# Designing a nanobody against a phage tail assembly protein

The target is a phage tail assembly protein from Muribaculaceae, possibly just one domain of it: MKQAKKNAPMLTISIGGKDLPCRVTMGAMVRFKRSAGYDISQLDSSNLEDLLVFIWCCVLSACNADGVEFDMDFETFADKLNADDVARFFQSMDSPGSDEKKTTPRST

The binder is a nanobody (VHH), which starts as: QVQLQESGGGLVQAGGSLRLSCAASGNLRGILIYGWYRQAPGKEREFVAGIFSDLAAYADSVKGRFTISRDNAKNTVYLQMNSLKPEDTAVYYCAASNLLLQVTYWGQGTQVTVSS

Modelled complex:
């Protein structure tokens, strides 16, 4: 739970106007294997559906760990995602668990 | 270990077009998500476009003008930038993400300068 806070992912995803935690955890990987029938390491880059299943599993696992209620099934989860939510998720992958400090020197 | 090499940047007039390329090489196992980010002087790096499979997503500031695409046979990701504006001036970075390991690899960047 709180063993290595500096390396904890800081992903969030907005669903139906609610920001939910989303973390790549062992619990997410186990849930994915139960749902998809194979190990996440074998996920094919052409398989959008199973990527969304994995993200859903990451939300399920993070919510369970944080005591946040989240009982949405996969179809409802997928129906509520829109392009802006996906864009924000891609953006959050840029800085998982890191400080939101500006680190860039000027290009001068 | 993953290497990303951007190309296609340069100086262009407002209203013009550029096509950026990002060639990926090395151990691409587990690389599922590619993206373009940009950083203007004095600003934080910001998301521009991302792609997974056939799903593309864009920042609001570039929707309708920029198109991300992917050529799997060449392990290359493209950013077609049309209707360029001076505010698009930035260093553009290619990124490739291994979602399972939570690691993102970054290119060295390519400068895009849009003059009025």
């Amino acid at each position: 739970m709180k063993q290595a806070k500096k390396n904890a992912p800081m992903l969030t995803i907005s669903i139906g106007g609610k920001d939910l935690p989303c973390r790549v955890t062992m619990g997410a990987m186990v849930r994915f294997k139960r749902s998809a029938g194979y190990d996440i390491s074998q996920l094919d880059s052409s398989n959008l559906e199973d990527l969304l299943v994995f993200i859903w599993c990451c939300v399920l696992s993070a919510c369970n760990a944080d005591g946040v209620e989240f009982d949405m099934d996969f179809e409802t989860f997928a129906d509520k995602l829109n392009a802006d939510d996906v864009a924000r998720f891609f953006q959050s992958m840029d800085s998982p668990g890191s400080d939101e400090k500006k680190t860039t020197p000027r290009s001068t | 270990q993953v290497q990303l090499q951007e190309s296609g940047g340069g100086l262009v007039q407002a209203g013009g077009s550029l096509r950026l390329s990002c060639a990926a090489s090395g151990n691409l196992r587990g690389i599922l998500i590619y993206g373009w980010y940009r950083q203007a002087p004095g600003k934080e790096r910001e998301f521009v476009a991302g792609i997974f499979s056939d799903l593309a997503a864009y920042a609001d500031s570039v929707k309708g003008r920029f198109t991300i695409s992917r050529d799997n046979a060449k392990n290359t990701v493209y950013l077609q930038m049309n209707s360029l504006k001076p505010e698009d001036t930035a260093v553009y970075y290619c990124a490739a993400s291994n979602l399972l390991l939570q690691v993102t690899y970054w290119g060295q960047g390519t400068q895009v300068t849009v003059s009025s």

The site is largely hydrophobic, running across the target's helical residues I40, L48, L51, F54, V86 and F90 and the loops around S45 and D94. The binder meets it with all three CDR loops and part of its framework. Numbering is sequential along each chain rather than by an antibody scheme.

All structures and outcomes here are computed, not measured, and real binding may differ. Each variant is built on the reference, the best design so far, and compared with it.

## L to Q at position 99

Does binding get better or worse with L to Q at position 99? Far worse, the prediction says. In CDR3, the binder's L99 rests against target F54 and M93. With glutamine no reliable pose emerges, which suggests that a polar amide suits these greasy neighbours poorly.

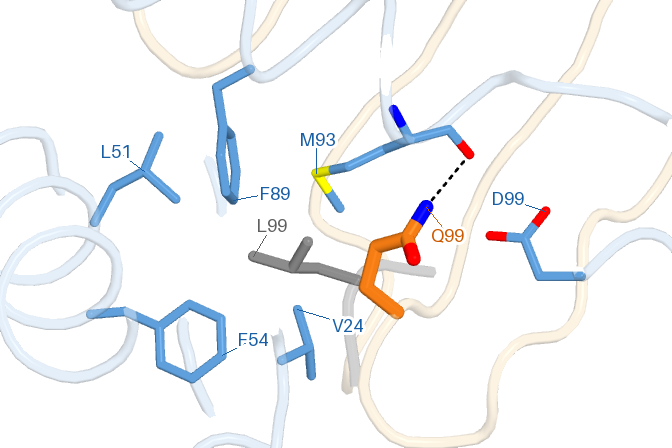
L to Q at position 99 near target F54, F89 and M93, with the old side chain gray, the new one orange and target residues blue. Dashes in these pictures mark polar contacts in a single prediction; only those that persist from model to model count as bonds in the text.

## L to G at position 99

Does L to G at position 99 affect binding? It seems to: predicted binding weakens sharply. Glycine leaves no side chain to meet target F54 and M93, and the pose is again uncertain. Avoiding polarity is apparently not enough without some hydrophobic bulk.

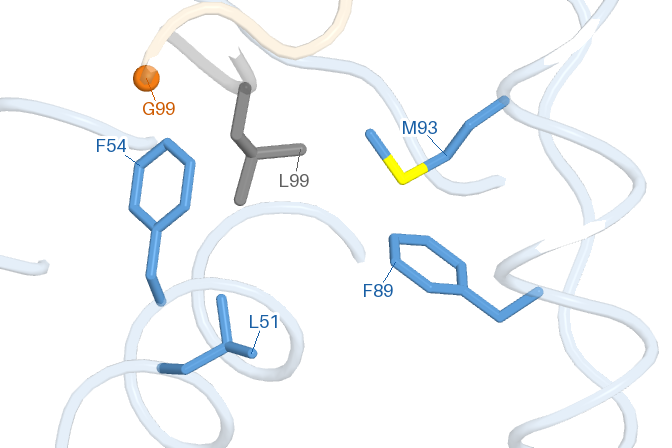
L to G at position 99, overlaid on the earlier pose, near target F54, F89 and M93.

## S to I at position 53, L to N at position 55

Is a variant with S to I at position 53 and L to N at position 55 at least as good as the reference? No, it is predicted to fall far short. In CDR2, the binder's S53 hydrogen-bonds to the backbone of target S45 and S46, while its L55 touches target L48 and V86. The variant, which cannot be placed reliably, loses both a hydroxyl and a hydrophobic side chain, and either could matter.

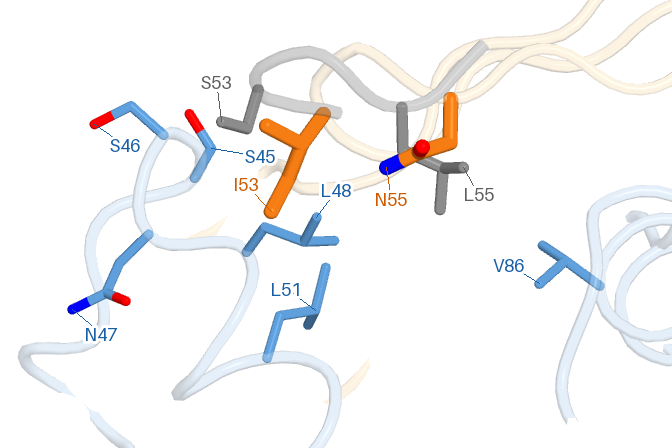
S to I at position 53 and L to N at position 55, near target S45, S46, L48 and V86.

## F to H at position 52, A to L at position 57

Which way does binding move with F to H at position 52 and A to L at position 57? Toward weaker, in the prediction. The binder's F52 lies against target L48, L51 and F90, and its A57 against target V86, A87 and F90. A polar ring may suit that surface poorly, or leucine may crowd it. With no dependable pose, the cause stays open.

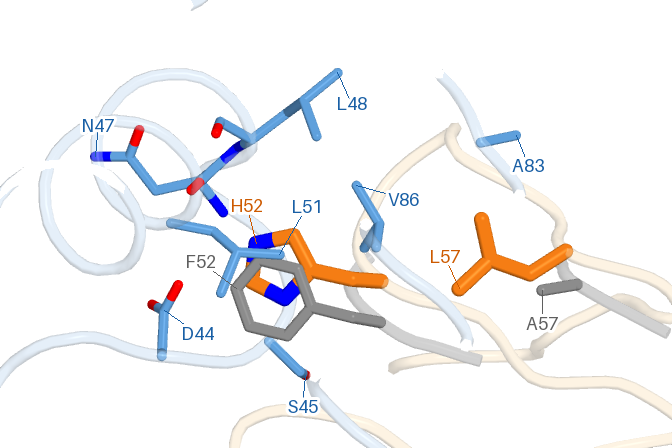
F to H at position 52 and A to L at position 57, near target L48, L51 and V86.

## I to Y at position 33, Y to H at position 58, L to I at position 99

Do I to Y at position 33, Y to H at position 58 and L to I at position 99 change binding? They seem to: predicted binding improves. The binder's I99 keeps target F54 and M93 and adds V24, F89 and F90. In CDR1, its residue 33 keeps target F90 and exchanges M93 for A87, while residue 58 only grazes the target before and after.

The binder also shifts, losing the salt bridge from its R45 to target D94, which instead takes hydrogen bonds from binder Y37 and S97. Fuller hydrophobic packing may explain the gain, but no single substitution can claim it. All three carry into the new reference.

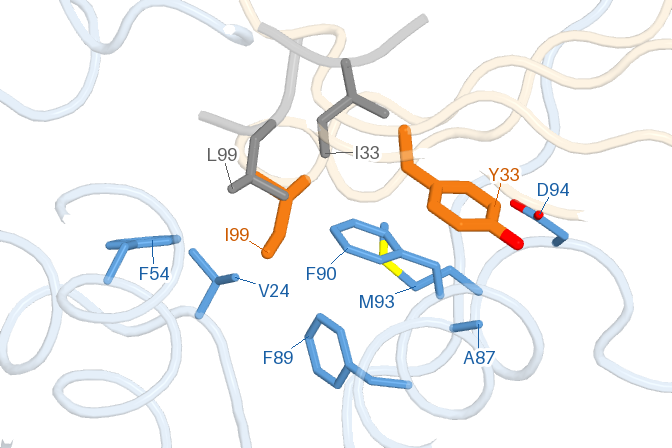
L to I at position 99 and I to Y at position 33, near target F54, A87, F89, F90 and M93.

## L to V at position 55

Does L to V at position 55 hold up against the reference? Yes, and it is predicted to surpass it. The binder's leucine now touches just target L48, whereas valine reaches A83 as well. The shorter hydrophobic side chain may fit more neatly here, and V55 joins the reference.

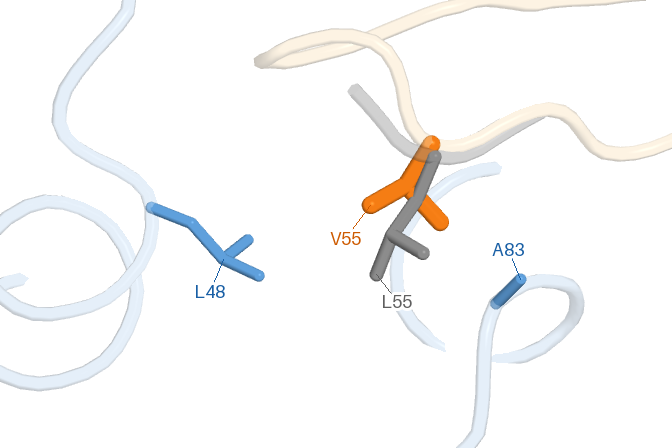
L to V at position 55, near target L48 and A83.

## Y to D at position 33, L to Y at position 101

Is binding better or worse with Y to D at position 33 and L to Y at position 101? Much worse, by prediction. The binder's Y33 covers target A87 and F90, while its L101 has no stable partner. A charge beside that nonpolar surface is the likelier problem, though the paired substitutions and an unresolved pose leave this unproven.

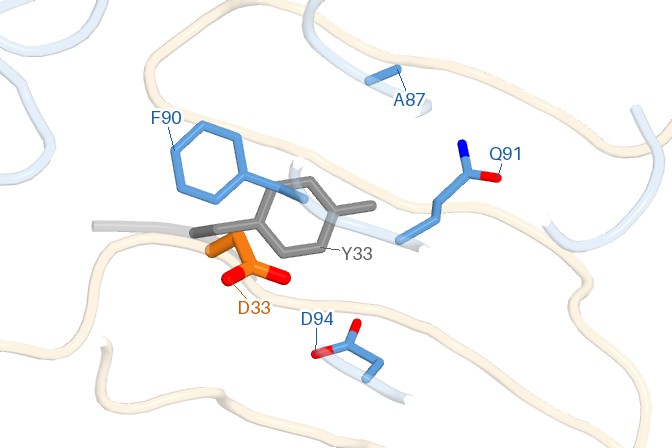
Y to D at position 33, near target A87, F90 and D94.

## F to I at position 52

Does F to I at position 52 make a difference? It appears to: modelled binding drops steeply. The binder's F52 spans target L48, L51, A83 and V86, but isoleucine keeps only the leucines. The pose shifts, and hydrogen bonds from binder R29 and Y37 are lost. Both side chains are hydrophobic, so the ring's reach and shape probably matter.

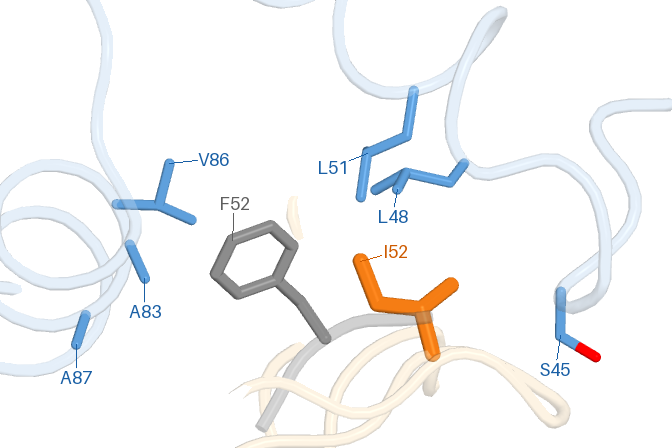
F to I at position 52, near target L48, L51, A83 and V86.

## Y to H at position 33, V to I at position 55, I to T at position 99

Can Y to H at position 33, V to I at position 55 and I to T at position 99 match the reference? No, the prediction puts them far below it, without a trustworthy pose. All three binder positions have nonpolar partners in the reference. Threonine brings a hydroxyl toward target F54, F89, F90 and M93, echoing the glutamine variant, but the other substitutions may contribute.

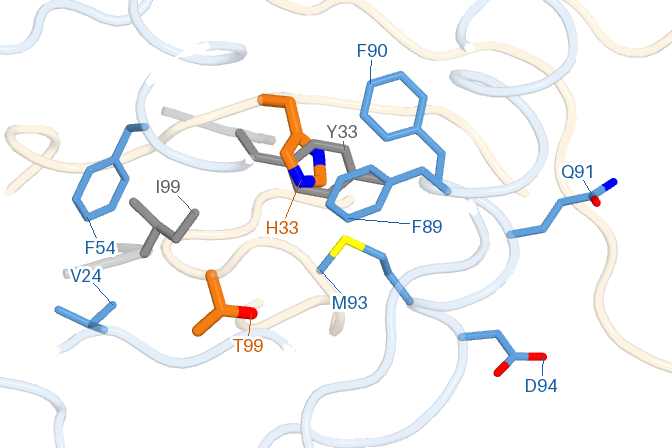
I to T at position 99 and Y to H at position 33, near target F54, F89, F90 and M93.

## Y to I at position 33, S to A at position 53, V to T at position 103

Do Y to I at position 33, S to A at position 53 and V to T at position 103 help or hurt? They are expected to hurt badly. Binder residue 33 keeps target F90 but loses A87, and residue 53 keeps target L48 but loses S46. Residue 103 stays marginal. As the pose shifts, binder I99 also leaves target F89, so several small losses may add up.

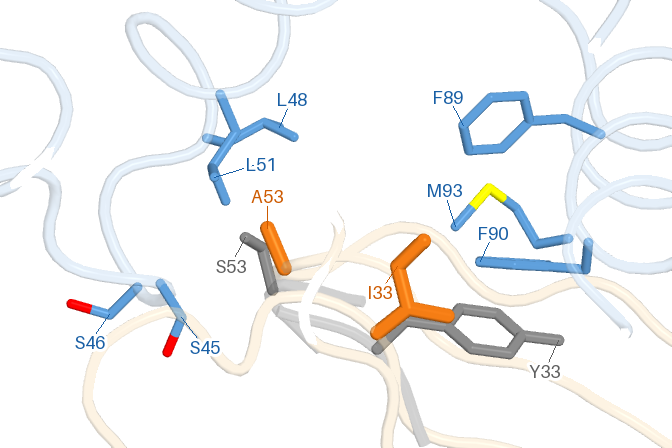
S to A at position 53 and Y to I at position 33, near target S46, L48 and F90.

## S to V at position 53

Does S to V at position 53 alter binding? It seems to: predicted binding is much weaker. The binder's serine sits against target S46 and L48, and valine yields no convincing pose. This lone substitution suggests that a small polar side chain suits the target's loop, which also fits the isoleucine and alanine variants.

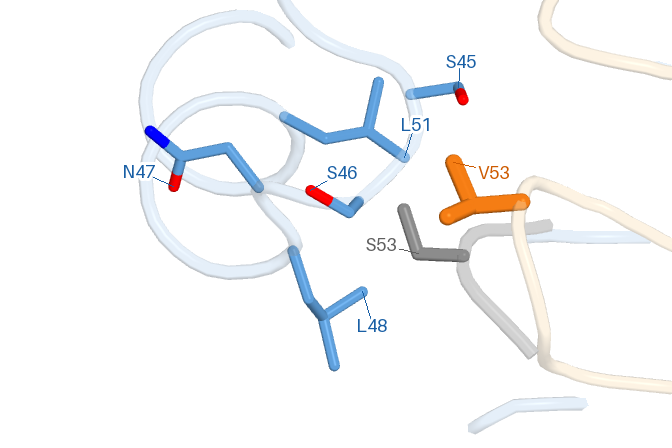
S to V at position 53, near target S45, S46 and L48.

## V to T at position 55, A to L at position 57, Q to L at position 102

Does a variant with V to T at position 55, A to L at position 57 and Q to L at position 102 reach the reference's level? No, it is predicted to fall short. In a shifted pose, binder L102 trades target P9 for L11, R23, V24 and M93, and binder L57 adds target V86 to A83. But binder T55 loses target A83 and only brushes L48, and the hydrogen bond from binder Y37 moves from target D94 to the A87 backbone. Added contacts do not ensure a better design, and these do not reveal which substitution is costly.

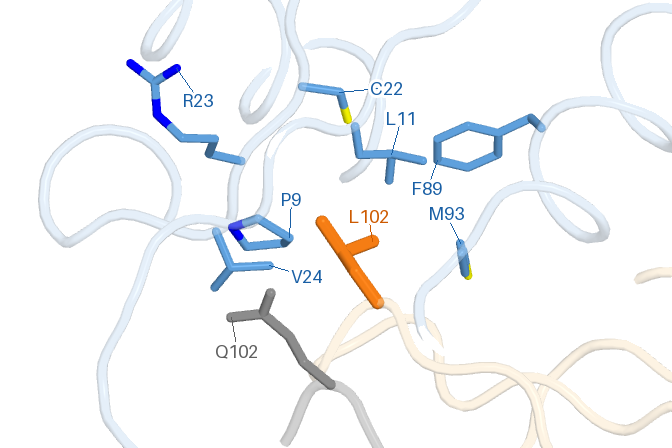
Q to L at position 102, near target P9, L11, R23, V24 and M93.

## L to S at position 32, I to D at position 99

Is binding stronger or weaker with L to S at position 32 and I to D at position 99? Far weaker, the model predicts. Binder residue 32 loses target L43, keeping only S45. The binder shifts, and its D99 touches target S41 instead of F54, F89, F90 and M93. Burying a charge is costly, which plausibly explains that departure, though the serine may share the blame.

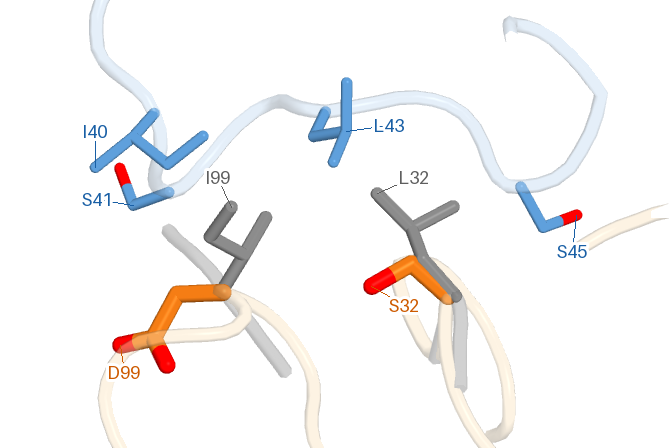
I to D at position 99 and L to S at position 32, with the old binder overlaid on the new pose, near target I40, S41, L43 and S45.

## Y to F at position 33, F to Y at position 52, S to E at position 53

Do Y to F at position 33, F to Y at position 52 and S to E at position 53 influence binding? Apparently so: predicted binding falls heavily, and the pose is unsettled. The binder loses a hydroxyl by target A87 and F90, gains one by target L48 and V86, and puts a long, charged side chain by target S46. The glutamate fits the pattern at position 53, but its effect is not isolated.

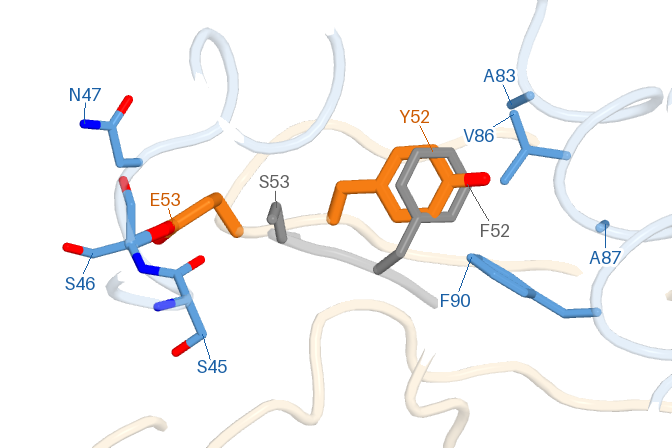
F to Y at position 52 and S to E at position 53, near target S45, S46, V86 and F90.

## R to S at position 29, S to H at position 53

Are R to S at position 29 and S to H at position 53 at least a match for the reference? No, they are predicted to trail it widely. The binder's R29 hydrogen-bonds to target Q42 and the S41 backbone, which serine is probably too short to reach. Histidine may also crowd target S46 and L48, but there is no firm pose to check.

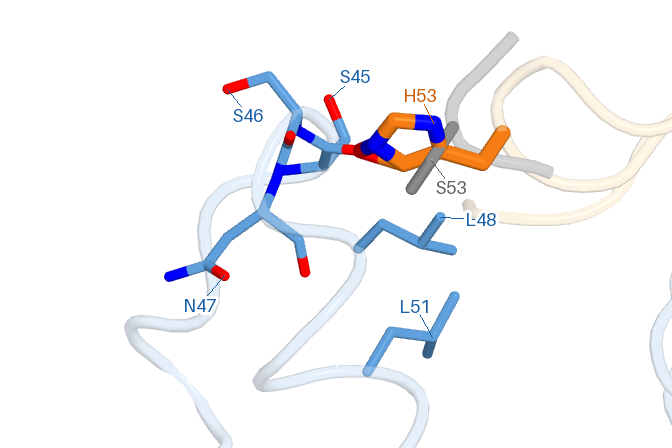
S to H at position 53, near target S45, S46 and L48.

## T to M at position 104

Does binding get better or worse with T to M at position 104? Most likely neither, going by the prediction. The binder's threonine hydrogen-bonds to target D94, whereas methionine simply lies against D94 and Q91. Elsewhere, binder Q102 gains a hydrogen bond and binder Y37 loses one. The changes seem to balance, and the reference keeps T104.

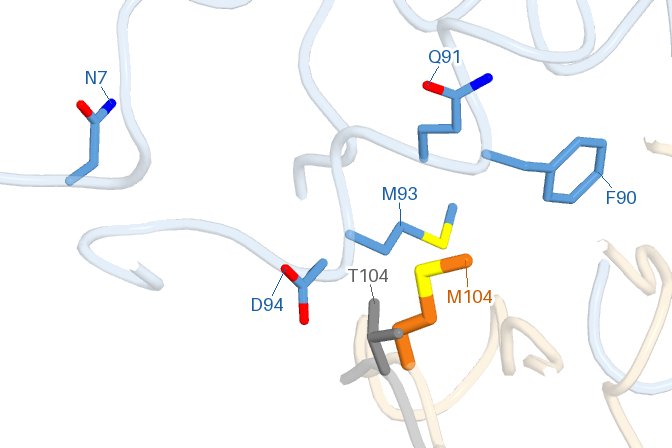
T to M at position 104, near target Q91 and D94.

## L to F at position 32, A to F at position 57

Do L to F at position 32 and A to F at position 57 affect binding? They seem to: predicted binding improves. Binder F32 keeps target L43 and S45 and adds L51, while binder F57 extends from target A83 to V86 and A87. The pose shifts, bringing binder F52 onto target L52 and moving binder Y37's hydrogen bond to the target A87 backbone. The rings plausibly cover more hydrophobic surface, though their separate contributions are unknown. Both are kept.

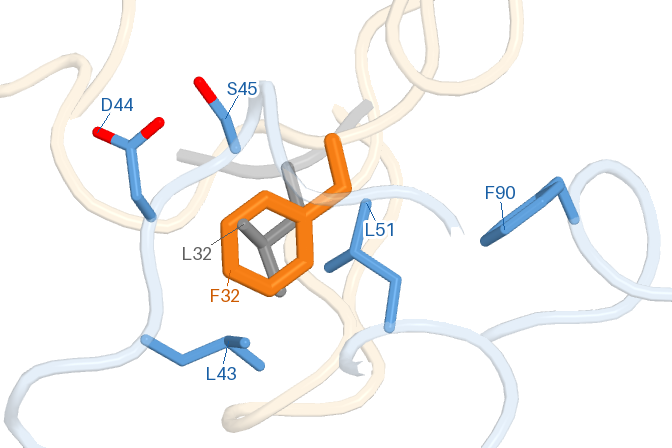
L to F at position 32, near target L43, S45 and L51.

## What this target wants from a binder

The best design overall is: QVQLQESGGGLVQAGGSLRLSCAASGNLRGIFYYGWYRQAPGKEREFVAGIFSDVAFHADSVKGRFTISRDNAKNTVYLQMNSLKPEDTAVYYCAASNILLQVTYWGQGTQVTVSS

It differs from the start at F32, Y33, V55, F57, H58 and I99. It has a confidently modelled interface and is predicted to bind far better.

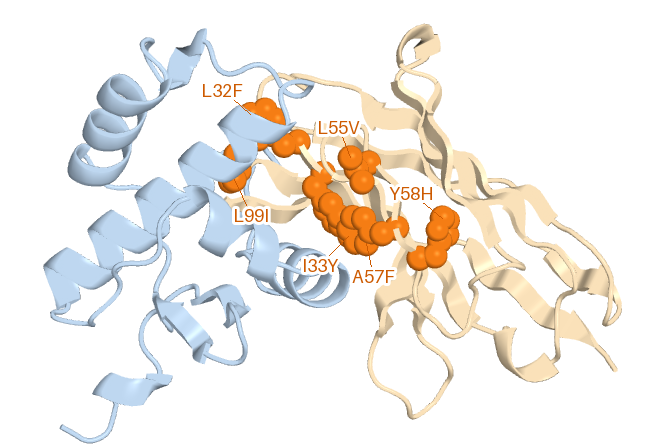
The whole final complex, with the target pale blue, the binder pale orange and side chains that differ from the start as orange spheres.

The predictions favor broad hydrophobic coverage. Binder position 52 does best with phenylalanine, which spans target L48, L51, L52, I55, V86 and F90. Position 99 suits leucine or isoleucine against target F54, with binder L100 alongside. Aromatic rings at binder positions 32, 33 and 57 extend the coverage, though each arrives with other substitutions. Valine is favored over leucine at 55, even though it is not among the final pose's main contacts.

Polar contacts border this patch. The predictions favor serine at binder position 53, hydrogen-bonded to the backbone of target S45 and S46. Binder Y37, Q102, T104 and W106 supply further hydrogen bonds, and position 104 tolerates methionine where tested.

The clearest things to avoid, by these predictions, are a polar residue or glycine at binder position 99, isoleucine in place of the ring at 52, and valine or probably anything else bulkier than serine at 53. Charges facing the hydrophobic patch also look unfavorable, although that evidence comes from combined substitutions.